# Designing a minibinder against the chaperone HscA

How can a small protein grip a helical surface that mixes acidic side chains with hydrophobic ones? Charged groups need suitable partners, while nonpolar patches need close cover from water. The site on HscA, a chaperone from Betaproteobacteria, poses both problems. The effects on binding described here, like the structures, are predicted by computer and have not been measured.

Target sequence: MTTNIEANIVVKPSYGLSEEQILTMLKSSFGAAEADKQARALAEAKVEATGLILAIEAALQQDSHLLTDAEKFAILEALSQLKALIDGVDHHAIHQATEALNVATEAFAAKRMDASVSRALTGKDVAQLDL

Starting binder sequence: MSRRRRRRRRLRRILKKRLRRVLRLIRILRKKLGLSKEIEKELEKKAKDVSEEYQDSFDPTSVIEFPERVAKAIKEFLEKQR

The binder has 82 residues and three helices. Its first helix runs from the target's glutamates to the region around target Leu121, while a loop and the third helix lie alongside. Edits are always made in the binder, and each variant is built on and compared with the incumbent, the best design so far.

## Variant 1

What happens with leucine in place of Ile14, lysine in place of Glu68 and tyrosine in place of Lys75? Ile14 rests against target Glu106, Glu68 forms a salt bridge with target Arg112, and Lys75 grazes target Ala120.

Result: Predicted affinity falls, and no reliable bound arrangement emerges. Lys68 may repel target Arg112, though the three edits cannot be separated. The starting design stays.

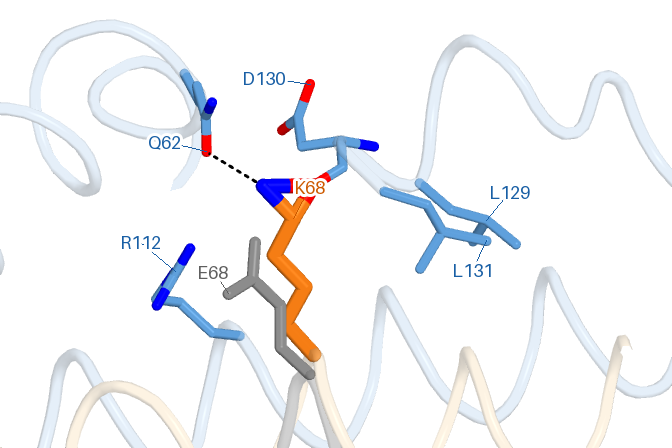
Lysine (orange) in place of Glu68 (gray), with target residues including Gln62 and Arg112 in blue. Here and below, any dashes link polar atoms that lie close in one sampled model; the description keeps to bonds found in a majority of the models.

## Variant 2

How does the binder fare with methionine in place of Arg4 and proline in place of Ala71? Arg4 pairs with target Glu44, and Ala71 sits against target Ser116.

Result: The predicted effect is strongly negative, with the binder's placement uncertain. Methionine cannot form the salt bridge, and proline, lacking a backbone NH, may distort the third helix. Neither edit is kept.

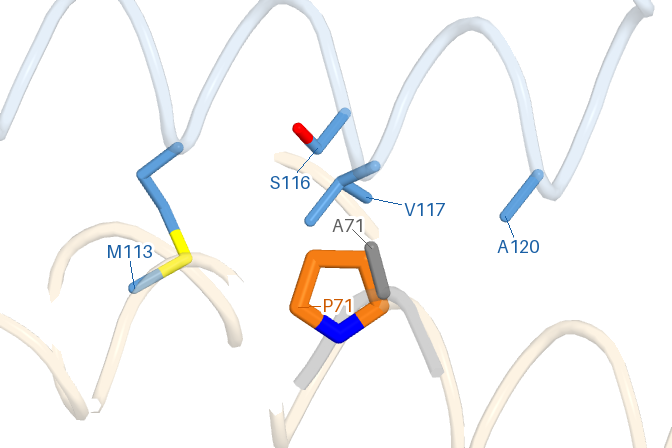
Proline in place of Ala71, near target Met113, Ser116, Val117 and Ala120.

## Variant 3

What follows from methionine in place of Arg10 and arginine in place of Lys75? Arg10 forms salt bridges with target Glu99 and Glu106 and a hydrogen bond with target Asn102. Lys75 only brushes target Ala120.

Result: The pair is predicted to diminish binding sharply, leaving no dependable model of the complex. Losing Arg10's polar network is the likelier cause, since position 75 keeps its charge. The incumbent stands.

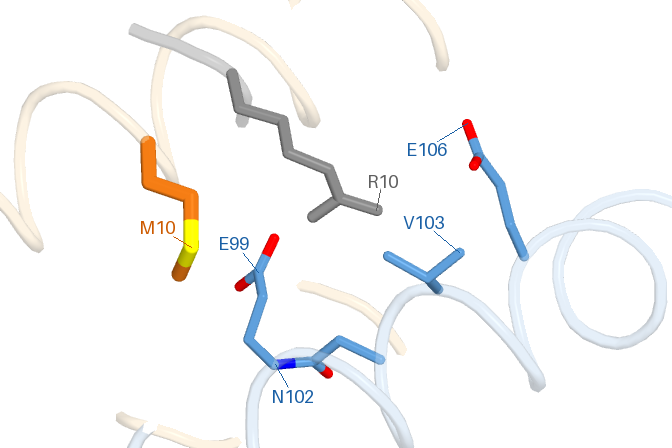
Methionine in place of Arg10, with target Glu99, Asn102, Val103 and Glu106.

## Variant 4

What does glutamate in place of Thr61 do? This loop threonine lies against target Leu52 and Ala55.

Result: Predicted affinity rises greatly, and this variant becomes the incumbent. Glu61 keeps those contacts and reaches target Gly51, while binder Ile64 and Glu65 settle onto target Ala55. No salt bridge appears, so the gain may come from the longer side chain lying along the helix and seating the loop better.

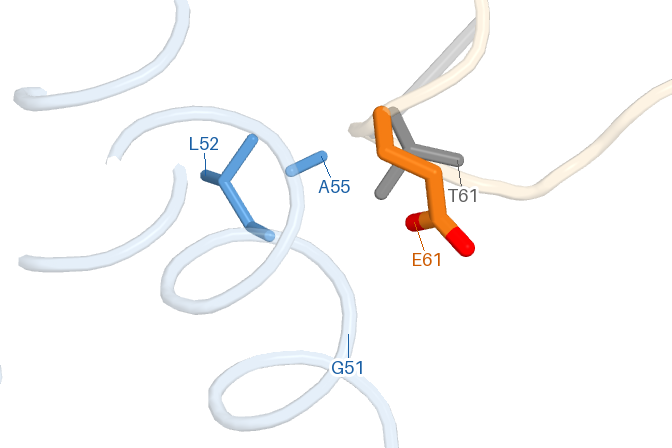
Glutamate in place of Thr61, beside target Gly51, Leu52 and Ala55.

## Variant 5

What comes of tyrosine in place of Leu29 and serine in place of Glu68? Leu29 touches target Leu121, Thr122 and Leu129. Glu68 pairs with target Arg112 but also lies near the like charge of target Asp63.

Result: Together the edits are predicted to boost binding, and both are carried forward. Tyr29 covers target Ser118, Leu121 and Thr122, and Ser68 hydrogen-bonds to target Arg112. Binder Pro67 gains a backbone hydrogen bond to target Ser116, although binder Leu25 leaves target Asp114. The broad ring, relief of charge repulsion, or both could be responsible.

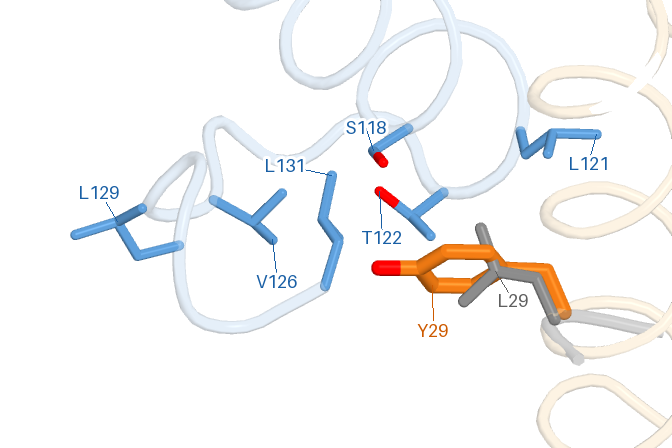
Tyrosine in place of Leu29, with target residues including Ser118, Leu121 and Thr122.

## Variant 6

What is the effect of arginine in place of Lys48? This lysine, on the second helix, has no lasting contact with the target.

Result: The edit is predicted to be deleterious and is dropped. Arg48 makes no lasting contact either, so the interface offers no explanation.

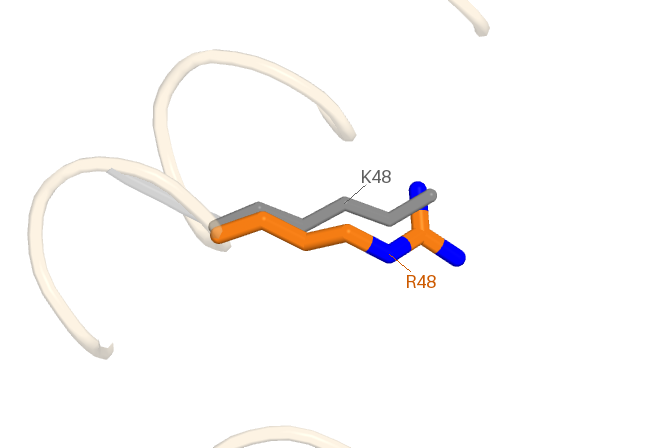
Arginine in place of Lys48, with no target residue near enough to draw.

## Variant 7

How does glutamate in place of Arg3 affect the complex? Arg3 forms a salt bridge with target Glu48 and both leans on and hydrogen-bonds to target His95.

Result: Predicted affinity falls, so Arg3 stays. Glu3 trades those contacts for a hydrogen bond to target His92, and binder Arg10 loses its bond to target Asn102. Reversing a charge near acidic residues may carry a cost in this design.

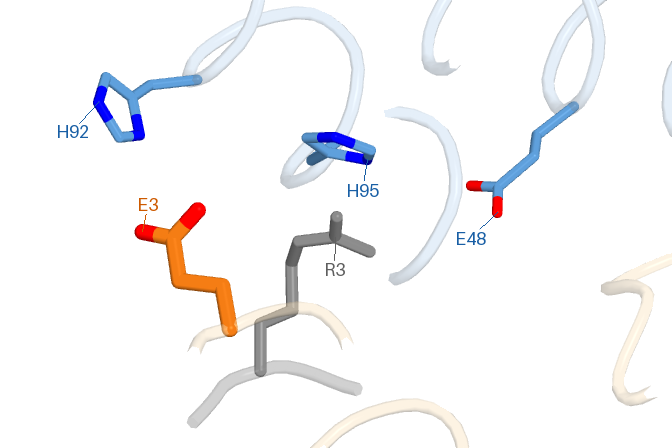
Glutamate in place of Arg3, with target Glu48, His92 and His95.

## Variant 8

What happens with glutamine in place of Arg10, aspartate in place of Ile64 and leucine in place of Val70? Arg10 engages target Asn102, Val103 and Glu106. Ile64 nestles among target Ala55, Ile56, Ala59, Phe108, Ala109 and Arg112, with a backbone hydrogen bond to the last. Val70 skims target Val117.

Result: The predicted effect is severely negative, and the binder cannot be placed reliably. Burying aspartate in a largely nonpolar pocket is probably costly, as may be losing Arg10's charge. All three edits are discarded.

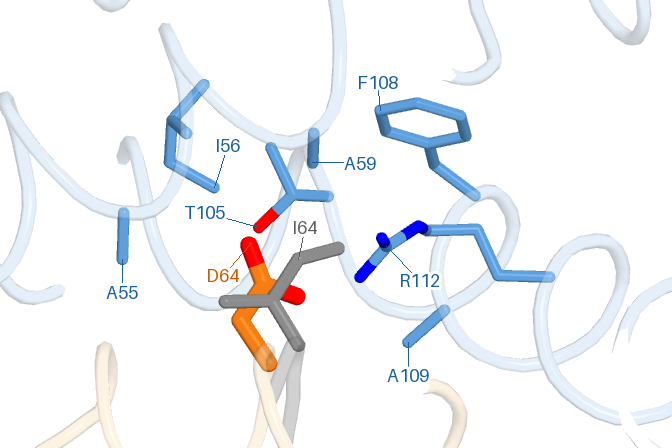
Aspartate in place of Ile64, overlaid on the incumbent's pose, among target residues including Ile56, Phe108 and Arg112.

## Variant 9

What does glutamine in place of Arg82 do? This last residue of the chain has no persistent target partner.

Result: The edit is predicted to be neutral and is not adopted. Gln82 finds no partner either, which fits a position outside the interface.

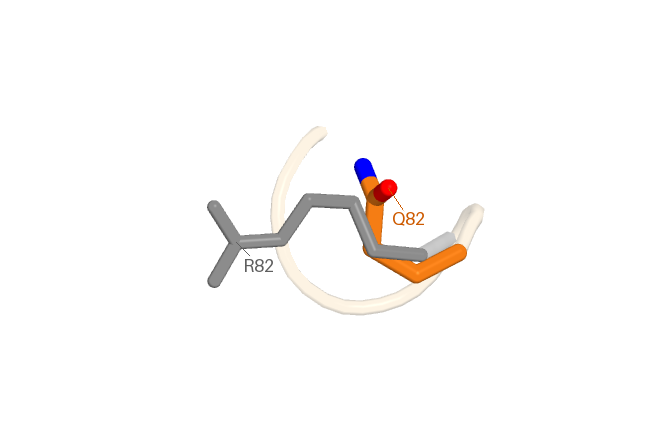
Glutamine in place of Arg82, with no target residue in drawing range.

## Variant 10

How does the design fare with phenylalanine in place of Arg18? In the incumbent, this first-helix arginine rests on target Ala110.

Result: Predicted affinity rises, and Phe18 joins the incumbent. Its ring covers target Ala109 and Ala110. Binder Arg21 now meets target Met113 as binder Phe66 leaves it, and binder Ile26 reaches target Leu121. The alanines offer a flat, nonpolar patch that probably suits a ring better than a charged group.

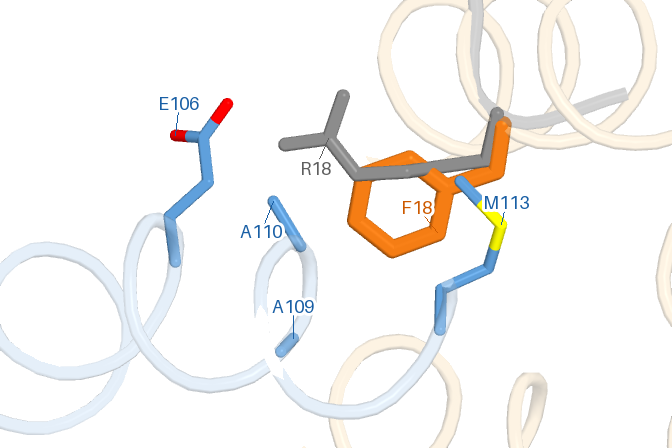
Phenylalanine in place of Arg18, with target Glu106, Ala109, Ala110 and Met113.

## Variant 11

What follows from tyrosine in place of Arg7, glutamate in place of Leu11 and methionine in place of Phe18? Arg7 bridges target Glu48 and Glu99, Leu11 grazes target Asn102, and Phe18 covers target Ala109 and Ala110.

Result: The combination is predicted to diminish binding and is set aside. Tyr7 holds no steady contact, Glu11 brushes target Glu99 and Asn102, and Met18 lies on target Ala109 and Met113. Binder Arg3 also loses target His95. Lost salt bridges and an added acid beside Glu99 are plausible causes, as is losing the ring.

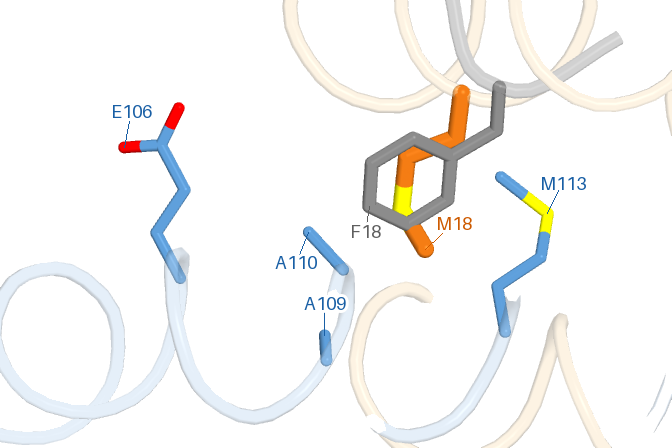
Methionine in place of Phe18, near target Glu106, Ala109, Ala110 and Met113.

## Variant 12

What comes of histidine in place of Ile14 and leucine in place of Ser68? Ile14 lies against target Glu106, and Ser68 hydrogen-bonds to target Arg112.

Result: The predicted effect is negative, and the incumbent remains. His14 adds a hydrogen bond to target Glu106, but Leu68 merely rests on target Arg112. Amid other shifts, binder Arg7, Phe18 and Val22 lose target Glu99, Ala110 and Val117, respectively. The new bond apparently cannot offset these losses.

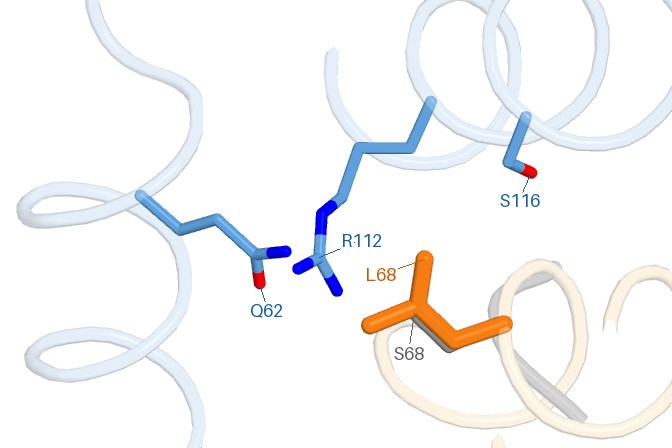
Leucine in place of Ser68, with target Gln62, Arg112 and Ser116.

## Variant 13

What does glutamate in place of Arg3 do now that the binder carries Phe18? Arg3 still engages target Glu48 and His95.

Result: Predicted affinity is essentially unchanged, and Arg3 is retained. Glu3 only skims target His95, while binder Phe66 regains target Met113. Given variant 7, the value of Arg3 seems to depend on the rest of the design.

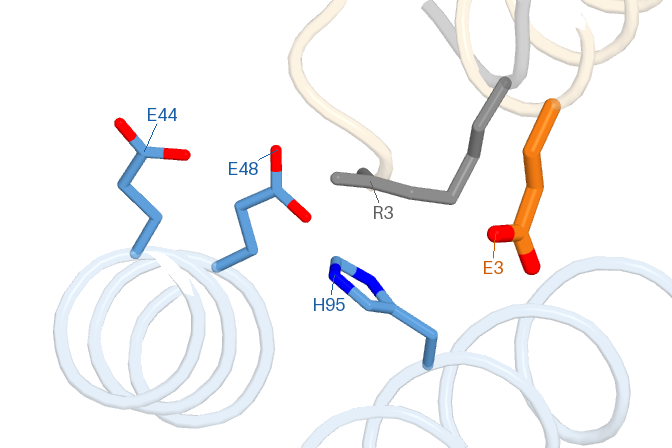
Glutamate in place of Arg3, with target Glu44, Glu48 and His95.

## Variant 14

How does arginine in place of Lys48 fare in this incumbent? The lysine still has no stable target contact.

Result: This time the edit is predicted to be neutral, and it is not kept. Arg48 also lacks a partner, so the loss in variant 6 is weak evidence of any preference here.

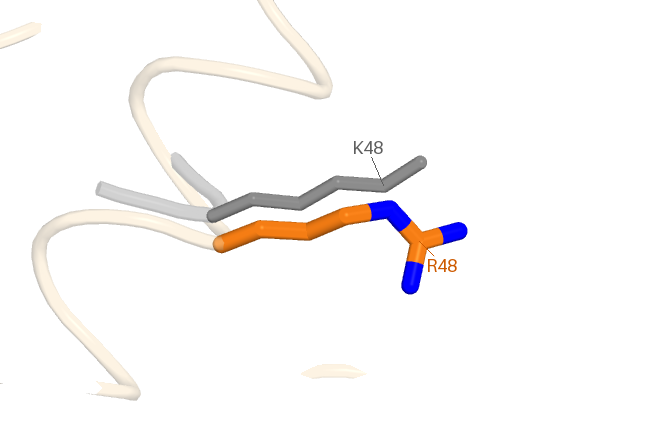
Arginine in place of Lys48, with no target residue close enough to show.

## Variant 15

What is the effect of glutamine in place of Arg82 alongside Phe18? Arg82 remains without a lasting target partner.

Result: Predicted affinity holds level, and the incumbent is unchanged. Gln82 forms no steady contact, again suggesting a tolerant chain end.

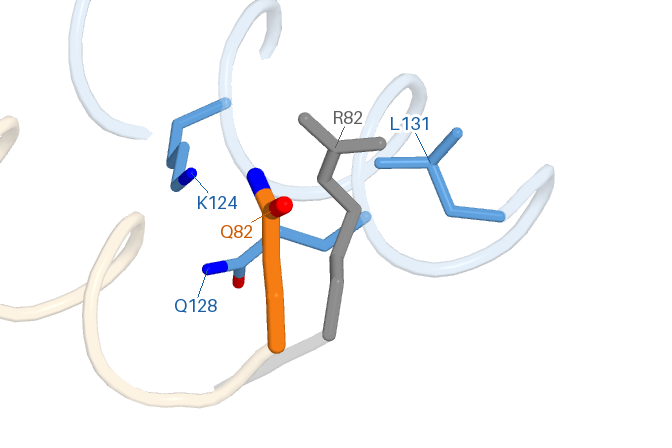
Glutamine in place of Arg82, with target Lys124, Gln128 and Leu131.

## Variant 16

What happens with glycine in place of Arg10 and leucine in place of Glu61? Arg10 touches target Val103 and pairs with target Glu106. Glu61 lies along target Gly51, Leu52 and Ala55.

Result: Predicted affinity falls steeply, and both edits are dropped. Gly10 loses hold of the target, Leu61 keeps only target Leu52, and neighboring contacts reshuffle. Two anchors probably weaken at once, and glycine may also loosen the first helix.

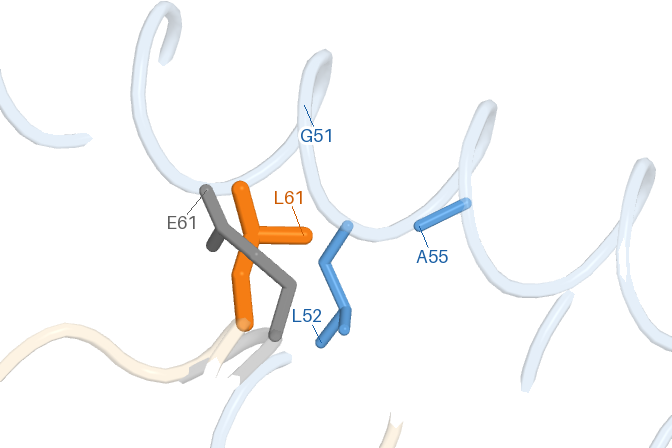
Leucine in place of Glu61, beside target Gly51, Leu52 and Ala55.

## Variant 17

What follows from glycine in place of Ala71, leucine in place of Ile74 and glutamine in place of Arg82? Ala71 sits on target Ser116, Ile74 touches target Ala120 and Leu121, and Arg82 has no steady partner.

Result: The set is predicted to be beneficial, and all three edits enter the incumbent. Gly71 grazes target Ser116 and Ala120, Leu74 shifts onto target Val117, and Gln82 stays free. Binder Leu25, Leu43 and Phe66 pick up target Asp114, Leu121 and Met113, respectively, while binder Arg21 leaves Met113 and Ile26 leaves Leu121. Since Gln82 alone was predicted to be neutral, the gain probably reflects repacking around positions 71 and 74.

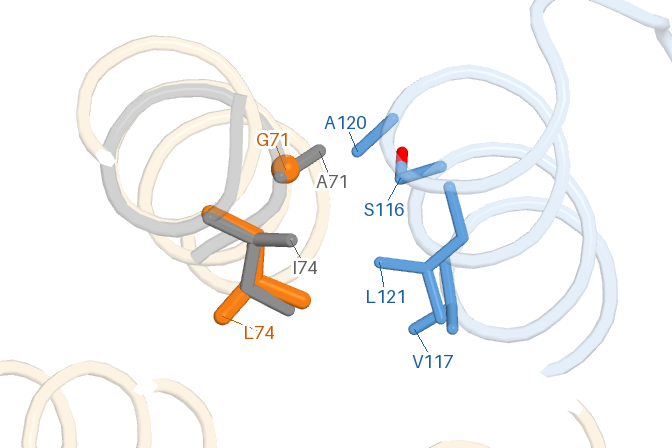
Leucine in place of Ile74 and glycine in place of Ala71, with target Ser116, Val117, Ala120 and Leu121.

## Variant 18

What does threonine in place of Arg3 do? In the incumbent, Arg3 simply leans on target His95.

Result: The predicted effect is negligible, and Arg3 stays. Thr3 makes no lasting contact, suggesting that this edge of the interface now contributes little.

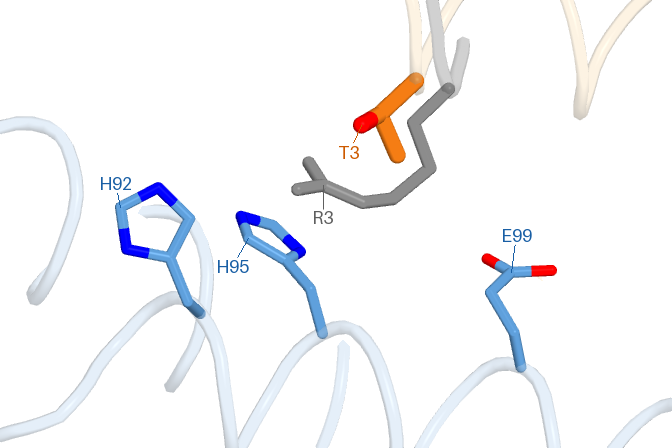
Threonine in place of Arg3, near target His92, His95 and Glu99.

## Variant 19

What comes of histidine in place of Tyr29 and leucine in place of Pro67? Tyr29 covers target Val117, Ser118, Leu121 and Thr122 and hydrogen-bonds to Ser118. Pro67 rests on target Arg112 and Met113, its backbone bonded to target Ser116.

Result: The pair is predicted to be highly deleterious, with no trustworthy bound pose, and is discarded. The smaller, more polar histidine may cover the patch poorly, while leucine may crowd the third helix's approach. Either could dominate.

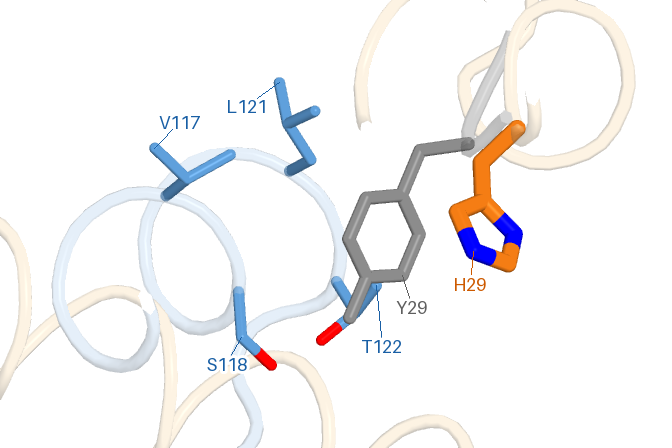
Histidine in place of Tyr29, overlaid on the incumbent's pose, with target Val117, Ser118, Leu121 and Thr122.

## The best design

Variant 17 is the best overall, with a confidently modelled interface and predicted affinity far above that of the start. It carries Phe18, Tyr29, Glu61, Ser68, Gly71, Leu74 and Gln82.

Final binder sequence: MSRRRRRRRRLRRILKKFLRRVLRLIRIYRKKLGLSKEIEKELEKKAKDVSEEYQDSFDPESVIEFPSRVGKALKEFLEKQQ

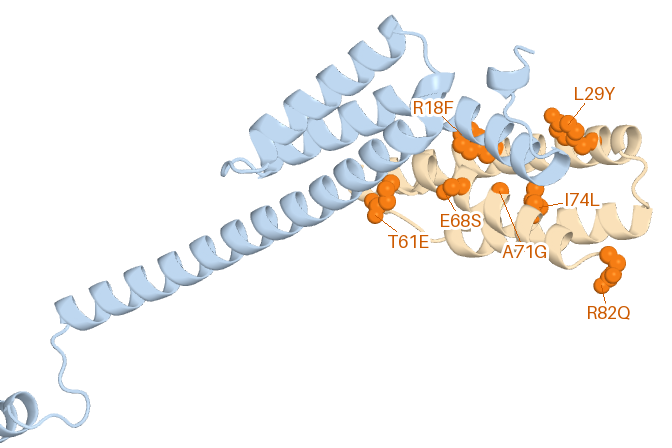
The whole final complex, with the target pale blue, the binder pale orange and side chains that differ from the start as orange spheres.

## What this target wants from a binder

At the acidic end, the predictions favor binder arginines at positions 4, 7 and 10, facing target Glu44, Glu48, Glu99 and Glu106. Every variant lacking Arg10 has far lower predicted affinity, although each also carries other edits. Binder positions 3, 48 and 82 seem less important.

In the middle, the predictions favor Glu61 along target Gly51, Leu52 and Ala55, and Phe18 over target Ala109 and Ala110. These are the gains traceable to single edits. Binder Pro60, the hydrophobic Ile64 and Pro67 also carry the modelled interface, combining close packing with backbone hydrogen bonds.

Toward target Val117 and Leu121, the predictions favor Tyr29 and leucines such as Leu74, with small side chains nearby: polar Ser68 and Gly71. That evidence comes from grouped edits.

With the same caution, the predictions argue against stripping the charge from binder positions 4, 7 and 10, burying an acid at 64, putting lysine or leucine at 68, placing proline at 71, or replacing Tyr29 and Pro67 together.